The starting design is a 94-residue helical minibinder that rests its first, third and fourth helices against a bacterial L-rhamnose mutarotase.

Target sequence: MEIRNQESRISNSQEQSMFSRGLCMKLRPGCYAEYKRYHDELWPELAKSMSDNDVSMAIFRHGDRLFLHTAAPSEEHWARSRNVDVLDKWHEVMKALLETDENGEIIFDDLETAFEFGIFKD

Starting binder: VAKFIIKLLSLARELVEEVMRKPAKEAKKAIKKYIKKLIKAIKKYLKKNNGKKSKKTKKAIKIVDDLIKKLKKAPKKDQATIIQRKIGRLMMIQ

In silico complex, binder last:
Amino acid sequence: MEIRNQESRISNSQEQSMFSRGLCMKLRPGCYAEYKRYHDELWPELAKSMSDNDVSMAIFRHGDRLFLHTAAPSEEHWARSRNVDVLDKWHEVMKALLETDENGEIIFDDLETAFEFGIFKD
Amino acid sequence: VAKFIIKLLSLARELVEEVMRKPAKEAKKAIKKYIKKLIKAIKKYLKKNNGKKSKKTKKAIKIVDDLIKKLKKAPKKDQATIIQRKIGRLMMIQ
Repeated sequence: MEIRNQESRISNSQEQSMFSRGLCMKLRPGCYAEYKRYHDELWPELAKSMSDNDVSMAIFRHGDRLFLHTAAPSEEHWARSRNVDVLDKWHEVMKALLETDENGEIIFDDLETAFEFGIFKD
Repeated sequence: VAKFIIKLLSLARELVEEVMRKPAKEAKKAIKKYIKKLIKAIKKYLKKNNGKKSKKTKKAIKIVDDLIKKLKKAPKKDQATIIQRKIGRLMMIQ
């Protein structure tokens, strides 16, 4: 993290395109407590990767659905944050907690953006 | 590789907008058009890289291949959902 880059980015946020996307996932029955524990105790390498690339993330629960919002200064910042070796291991753990498709891969439903304001406005 | 996946995402996002906005006949035309664009993007990337495929490139191509196969037989009501799932998968590769 560089203070100068943050100040420049903050100064321009009203005029810049923030990368912002929403995803939906489905919990397997009974798995929310363990899912939350893994996130409350997020592996340091994952946390560092997101911090280093100015990624913000919030995950919200409604019933057995999880709704993820992520934001970053650009899609490339997001992509760099995902380019860490440990992420494959993280996804293997998450496959036990989240619904998977016929190939055993976690289902991530991309959400349609309905509205953006402030720093998310294109 | 990151720019390649971002290109695939851009095409898939345009396609989902088309199928959500258009009636069945026009949505089918959009699907055919974007399948061609997706295949062209893959071929162009592979030609530029002498056919070399990283782990992420192989995974992205497999996701697009599965998208194409599913869209060819999908009724209108399922088209947007199929595309949205593949977009989510592609986002999680990067």

The binder's fourth helix supplies most of the interface, setting Met91 and Met92 among target Arg21, Leu23, Trp78 and Phe108. Around them, basic side chains of the binder pair with target Glu75, Asp88, Asp101, Glu102 and Asp109. All structures here are predicted, and every binding outcome is computed from them rather than measured. Each step mutates the incumbent, the best binder so far.

Step 1 combines Lys70Arg, Arg85Met and Arg89Lys, at residues that form salt bridges with target Glu102, Asp109 and Asp101, respectively. What they produce is far weaker predicted binding. The variant cannot be placed reliably on the target, and no one mutation can be blamed.

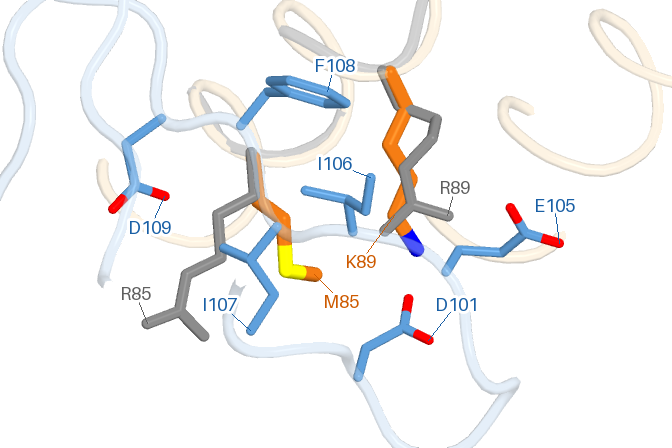
Arg85Met and Arg89Lys overlaid on the incumbent's pose near target Asp101 and Asp109, with old side chains gray, new ones orange and target residues blue. These views use one predicted model apiece and draw its polar contacts as dashes; the text counts only contacts that most of the models share.

Step 2 makes Arg13Asn in the first helix, where the arginine pairs with target Glu75 and lies against target Arg21 despite their like charges. This form is predicted to perform far worse than the incumbent. No dependable arrangement emerges; asparagine, short and neutral, probably cannot replace the salt bridge.

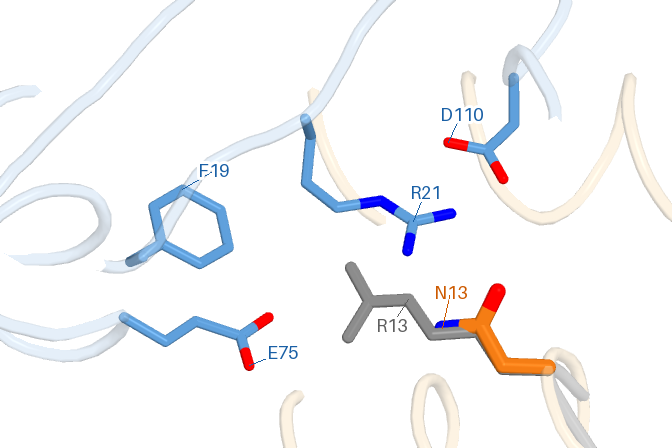
Arg13Asn overlaid near target Arg21 and Glu75.

Step 3, Gly88Glu, replaces a fourth-helix glycine that grazes target Leu23, Phe108 and Asp110. Computationally, the variant binds much less favorably than the incumbent. Its position is uncertain, but glutamate plausibly crowds a close approach and repels the aspartate.

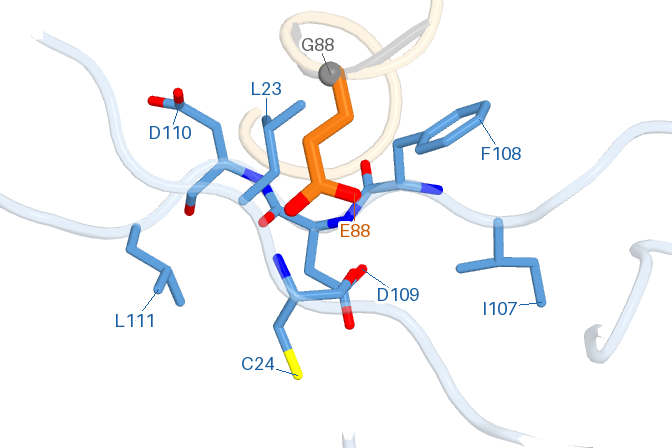
Gly88Glu overlaid near target Leu23, Phe108 and Asp110.

Step 4 joins Lys56Asp and Ile87Met to Gly88Val. The lysine hydrogen-bonds to target Asn83, and the isoleucine leans on target Asp110. Following these mutations, the target is expected to be bound far less well. The model settles on no clear complex; crowding at binder position 88 is one possible cause among several.

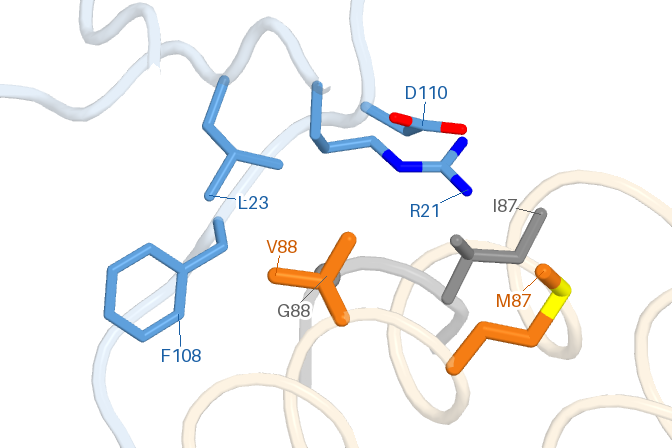
Gly88Val and Ile87Met near target Leu23, Phe108 and Asp110.

Step 5 makes Arg13Lys, Gly88Met and Arg89Asn, altering the same glycine and the partners of target Glu75 and Asp101. The set leaves the binder's modelled hold much looser. Without a trustworthy structure, the effects of added bulk and altered charge pairs cannot be separated.

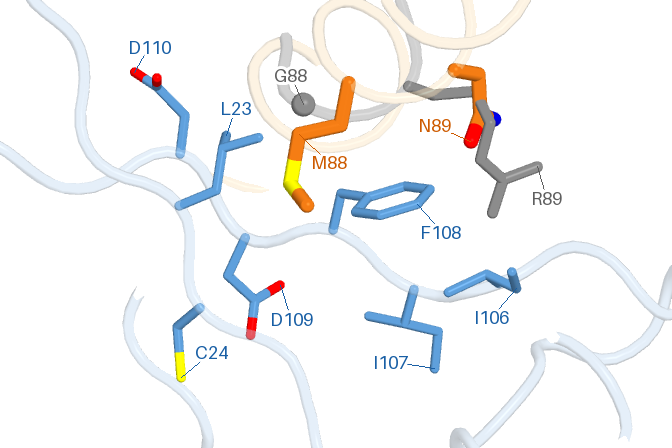
Arg89Asn and Gly88Met overlaid near target Leu23, Ile107 and Phe108.

Step 6, Leu9Gly, removes a first-helix side chain that only brushes target Glu75. The result is essentially unaltered predicted binding, and the mutation is not kept. Glycine makes no lasting contact, and although neighboring contacts shift, the leucine appears to contribute little to the interface.

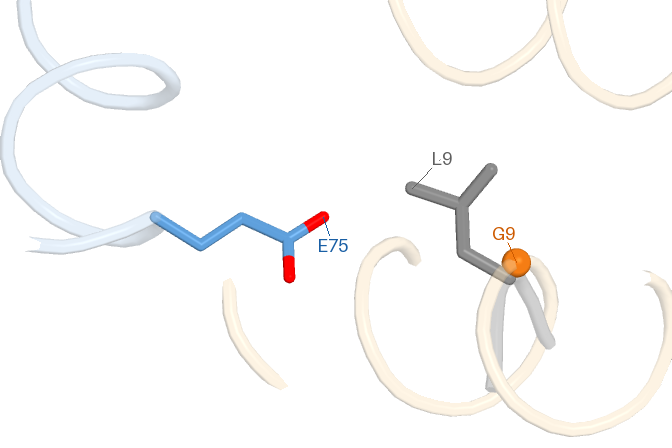
Leu9Gly near target Glu75.

Step 7 combines Glu17Leu, at a residue with no stable target contact, with Gly88Val and Arg89Phe, near target Phe108 and Asp101. In the prediction, this form performs far worse than the incumbent. It has no well-defined placement, and lack of room at binder position 88 is again a candidate explanation.

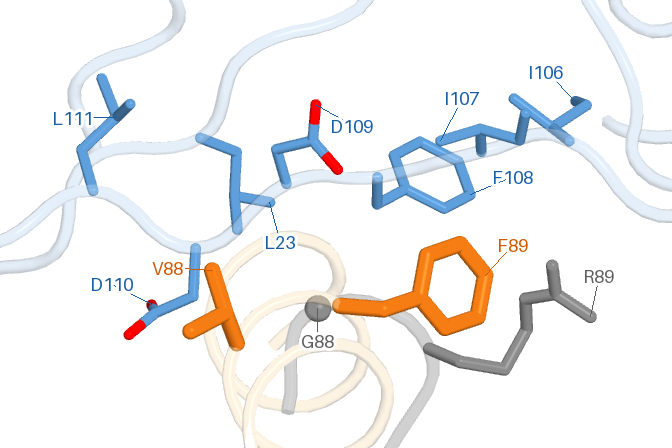
Arg89Phe and Gly88Val overlaid near target Leu23, Ile107 and Phe108.

Step 8 introduces Arg13Ala, Arg89His and Met92Arg. Both original arginines form salt bridges, while the methionine nestles against target Leu23 and Phe108. Computed binding compares very unfavorably with the incumbent's. The geometry is unresolved; a charge on that nonpolar patch could be costly, as could the missing bridges.

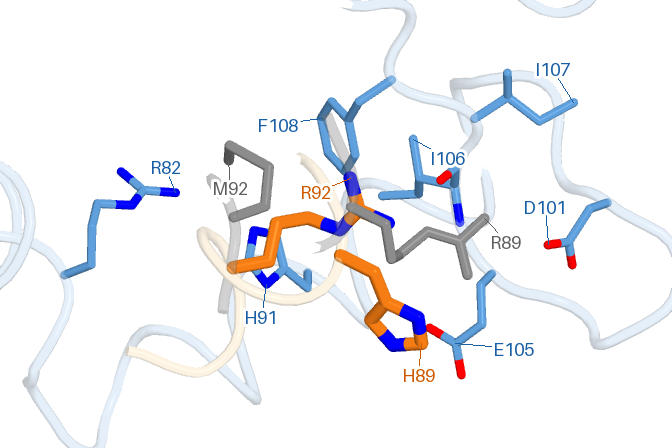
Met92Arg and Arg89His overlaid near target Arg82, Asp101 and Phe108.

Step 9 makes Arg13Glu, Arg85Met and Gln94Asp. Binder Arg13 and Gln94 both engage target Glu75, and binder Arg85 pairs with target Asp109. After these mutations, the target is predicted to be bound much more poorly. No reliable complex results, perhaps because the new carboxylates would face an acidic residue.

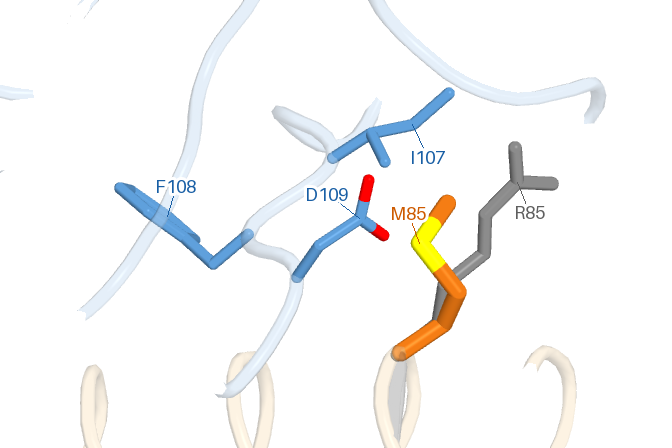
Arg85Met overlaid near target Ile107 and Asp109.

Step 10, Ala2Gln, enlarges a first-helix residue that just reaches target Ala79. It leaves the predicted hold far looser than the incumbent's. The binder's placement becomes uncertain, and so slight an original contact does not explain the loss.

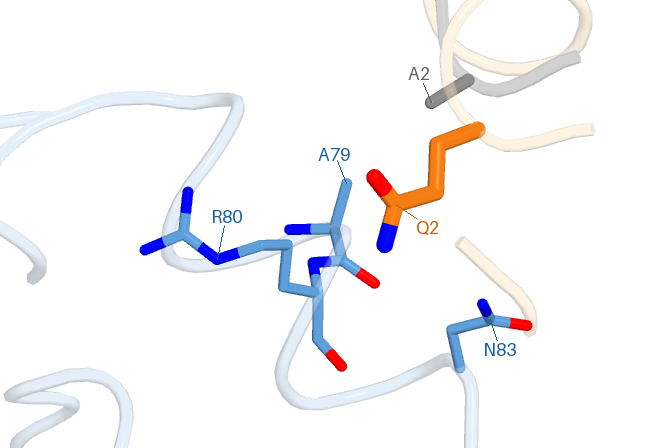
Ala2Gln near target Ala79, Arg80 and Asn83.

Step 11 tests Arg13Lys alone, at the residue that touches target Glu75 and Arg21. What it produces is much weaker computed binding. With no dependable structure to inspect, the inference is that charge is insufficient and that arginine's reach or flat guanidinium group matters.

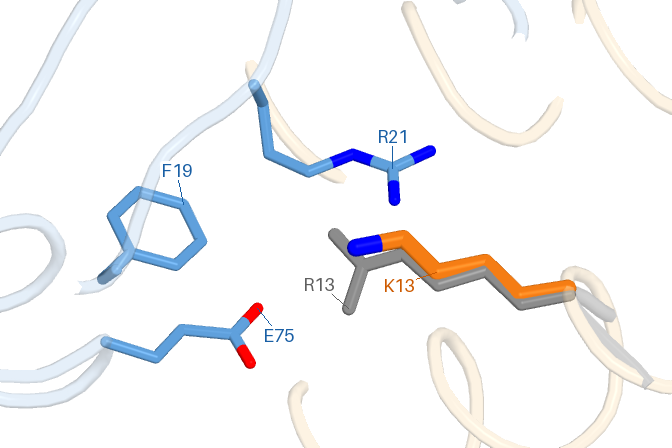
Arg13Lys overlaid near target Phe19, Arg21 and Glu75.

Step 12, Arg85Phe, replaces a side chain that lies along target Ile107 and pairs with target Asp109. This form is expected to perform far worse than the incumbent. Its docking is ill defined; an aromatic ring might cover the isoleucine but offers the aspartate no countercharge.

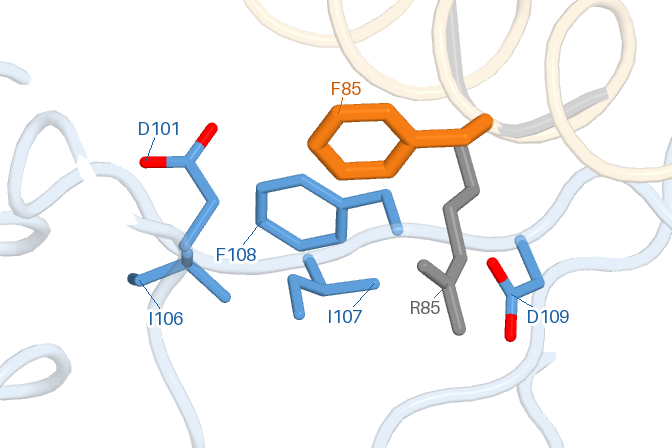
Arg85Phe overlaid near target Ile107 and Asp109.

Step 13 isolates Arg89Lys, where the arginine bridges to target Asp101 and rests on target Glu105. Computationally, the variant binds far less favorably than the incumbent. No convincing complex appears, so keeping the positive charge here does not seem to be enough.

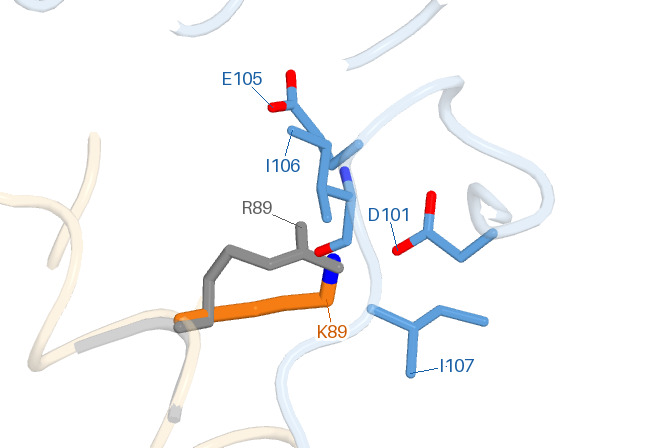
Arg89Lys overlaid near target Asp101 and Glu105.

Step 14, Arg89Ser, exchanges the same partner of target Asp101 for a small polar residue. Following it, the target is predicted to be bound better, and the variant becomes the incumbent. Serine gives up the bridge and merely skims target Phe108, but binder Met91 gains packing against target Phe19 and Trp78, and binder Met92 also meets that tryptophan. A short side chain may let the helix seat its methionines more fully than arginine or lysine allows.

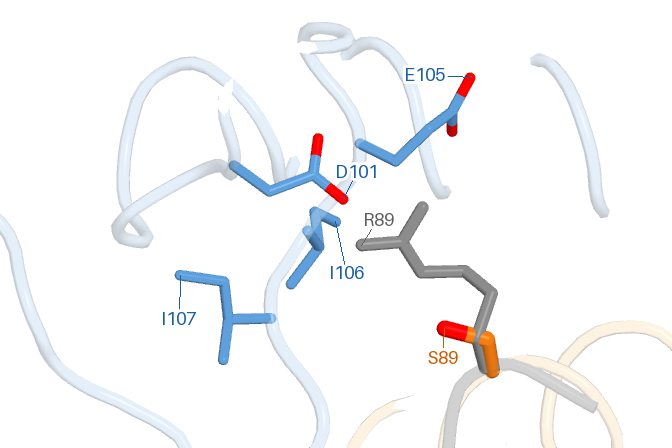
Arg89Ser near target Asp101, Glu105 and Ile107.

Step 15 adds Ile87Lys to the Ser89 binder, at a residue resting against target Asp110. It leaves the modelled hold much looser and is discarded. The lysine does form a salt bridge with that aspartate, while binder Met92 loses contact with target Arg82. These contacts hardly explain so large a loss, though the new bridge may fail to repay the cost of desolvating its charges.

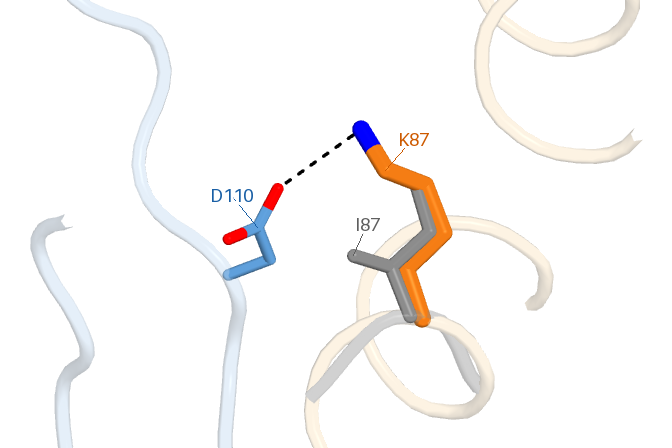
Ile87Lys near target Asp110.

Step 16, Gln94Met, changes the binder's terminal residue, which in the incumbent only grazes target Arg82. This produces tighter predicted binding, and the mutation is carried forward with Arg89Ser. Methionine lies against target Trp78 and Ala79, a largely nonpolar surface that probably suits it better than it suits an amide.

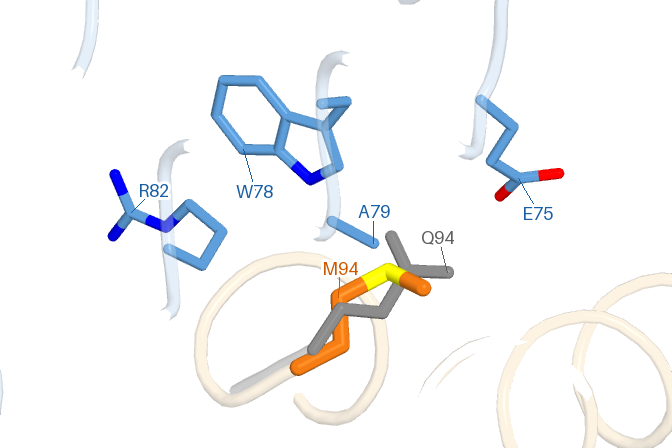
Gln94Met near target Trp78, Ala79 and Arg82.

Step 17, Lys62Arg, alters a third-helix residue with no persistent target contact. This form is predicted to perform on a par with the incumbent and is not retained. Arginine also finds no partner, which likely accounts for the indifference.

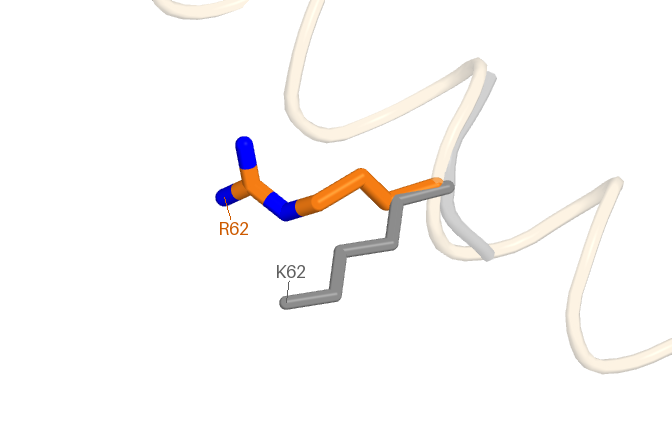
Lys62Arg, with no target residue close enough to be drawn.

Step 18 combines Lys62Arg, Gln79Tyr and Gln84Arg. Of the original residues, only Gln84 engages the target, lying against its Asp110 and sharing a backbone hydrogen bond with it. Computationally, the variant binds more favorably than the incumbent and replaces it. Binder Arg84 keeps those contacts, adds a salt bridge to the aspartate and reaches target Glu112, although it nears the like charge of target Arg21. The other new residues make no steady target contact, so Arg84 is a plausible source of the gain, but no variant isolates it.

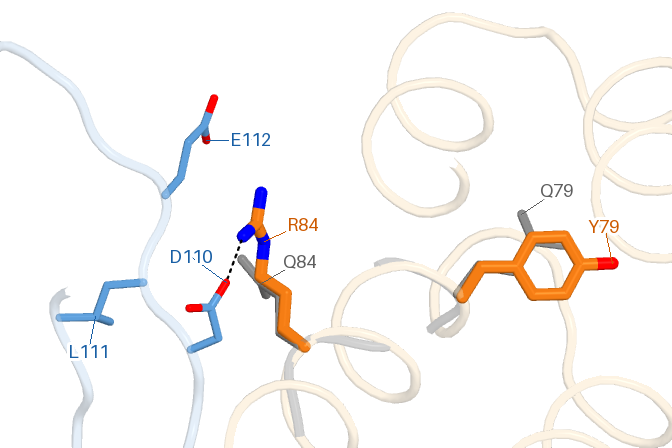
Gln84Arg and Gln79Tyr with target Asp110, Leu111 and Glu112.

The best design overall carries Lys62Arg, Gln79Tyr, Gln84Arg, Arg89Ser and Gln94Met. It is predicted to bind far better than the starting design, through a confidently modelled interface.

Final binder: VAKFIIKLLSLARELVEEVMRKPAKEAKKAIKKYIKKLIKAIKKYLKKNNGKKSKKTKKAIRIVDDLIKKLKKAPKKDYATIIRRKIGSLMMIM

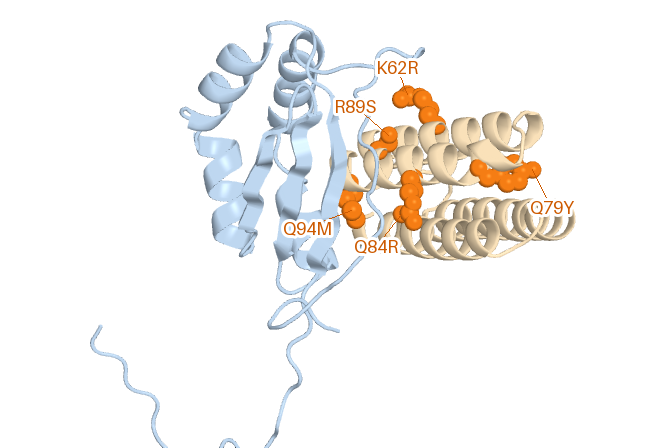
The whole final complex, with the target pale blue, the binder pale orange and side chains that differ from the start as orange spheres.

For this target, the predictions favor a nonpolar center bordered by positive charge. Binder methionines at 91, 92 and 94 cover target Phe19, Leu23, Trp78, Ala79 and Phe108, helped by small residues nearby, glycine at 88 and serine at 89. Arginine is favored at binder positions 13 and 85, facing target Glu75 and Asp109, and possibly at 84, facing target Asp110. Third-helix lysines pair with target Asp88 and Glu102, though their individual worth is untested.

The predictions disfavor enlarging binder Gly88, placing glutamine at position 2, or substituting lysine for Arg13, Ile87 or Arg89. Salt bridges must be judged in their setting, since predicted binding improves when one is surrendered for serine at 89 and falls sharply when one is gained with lysine at 87.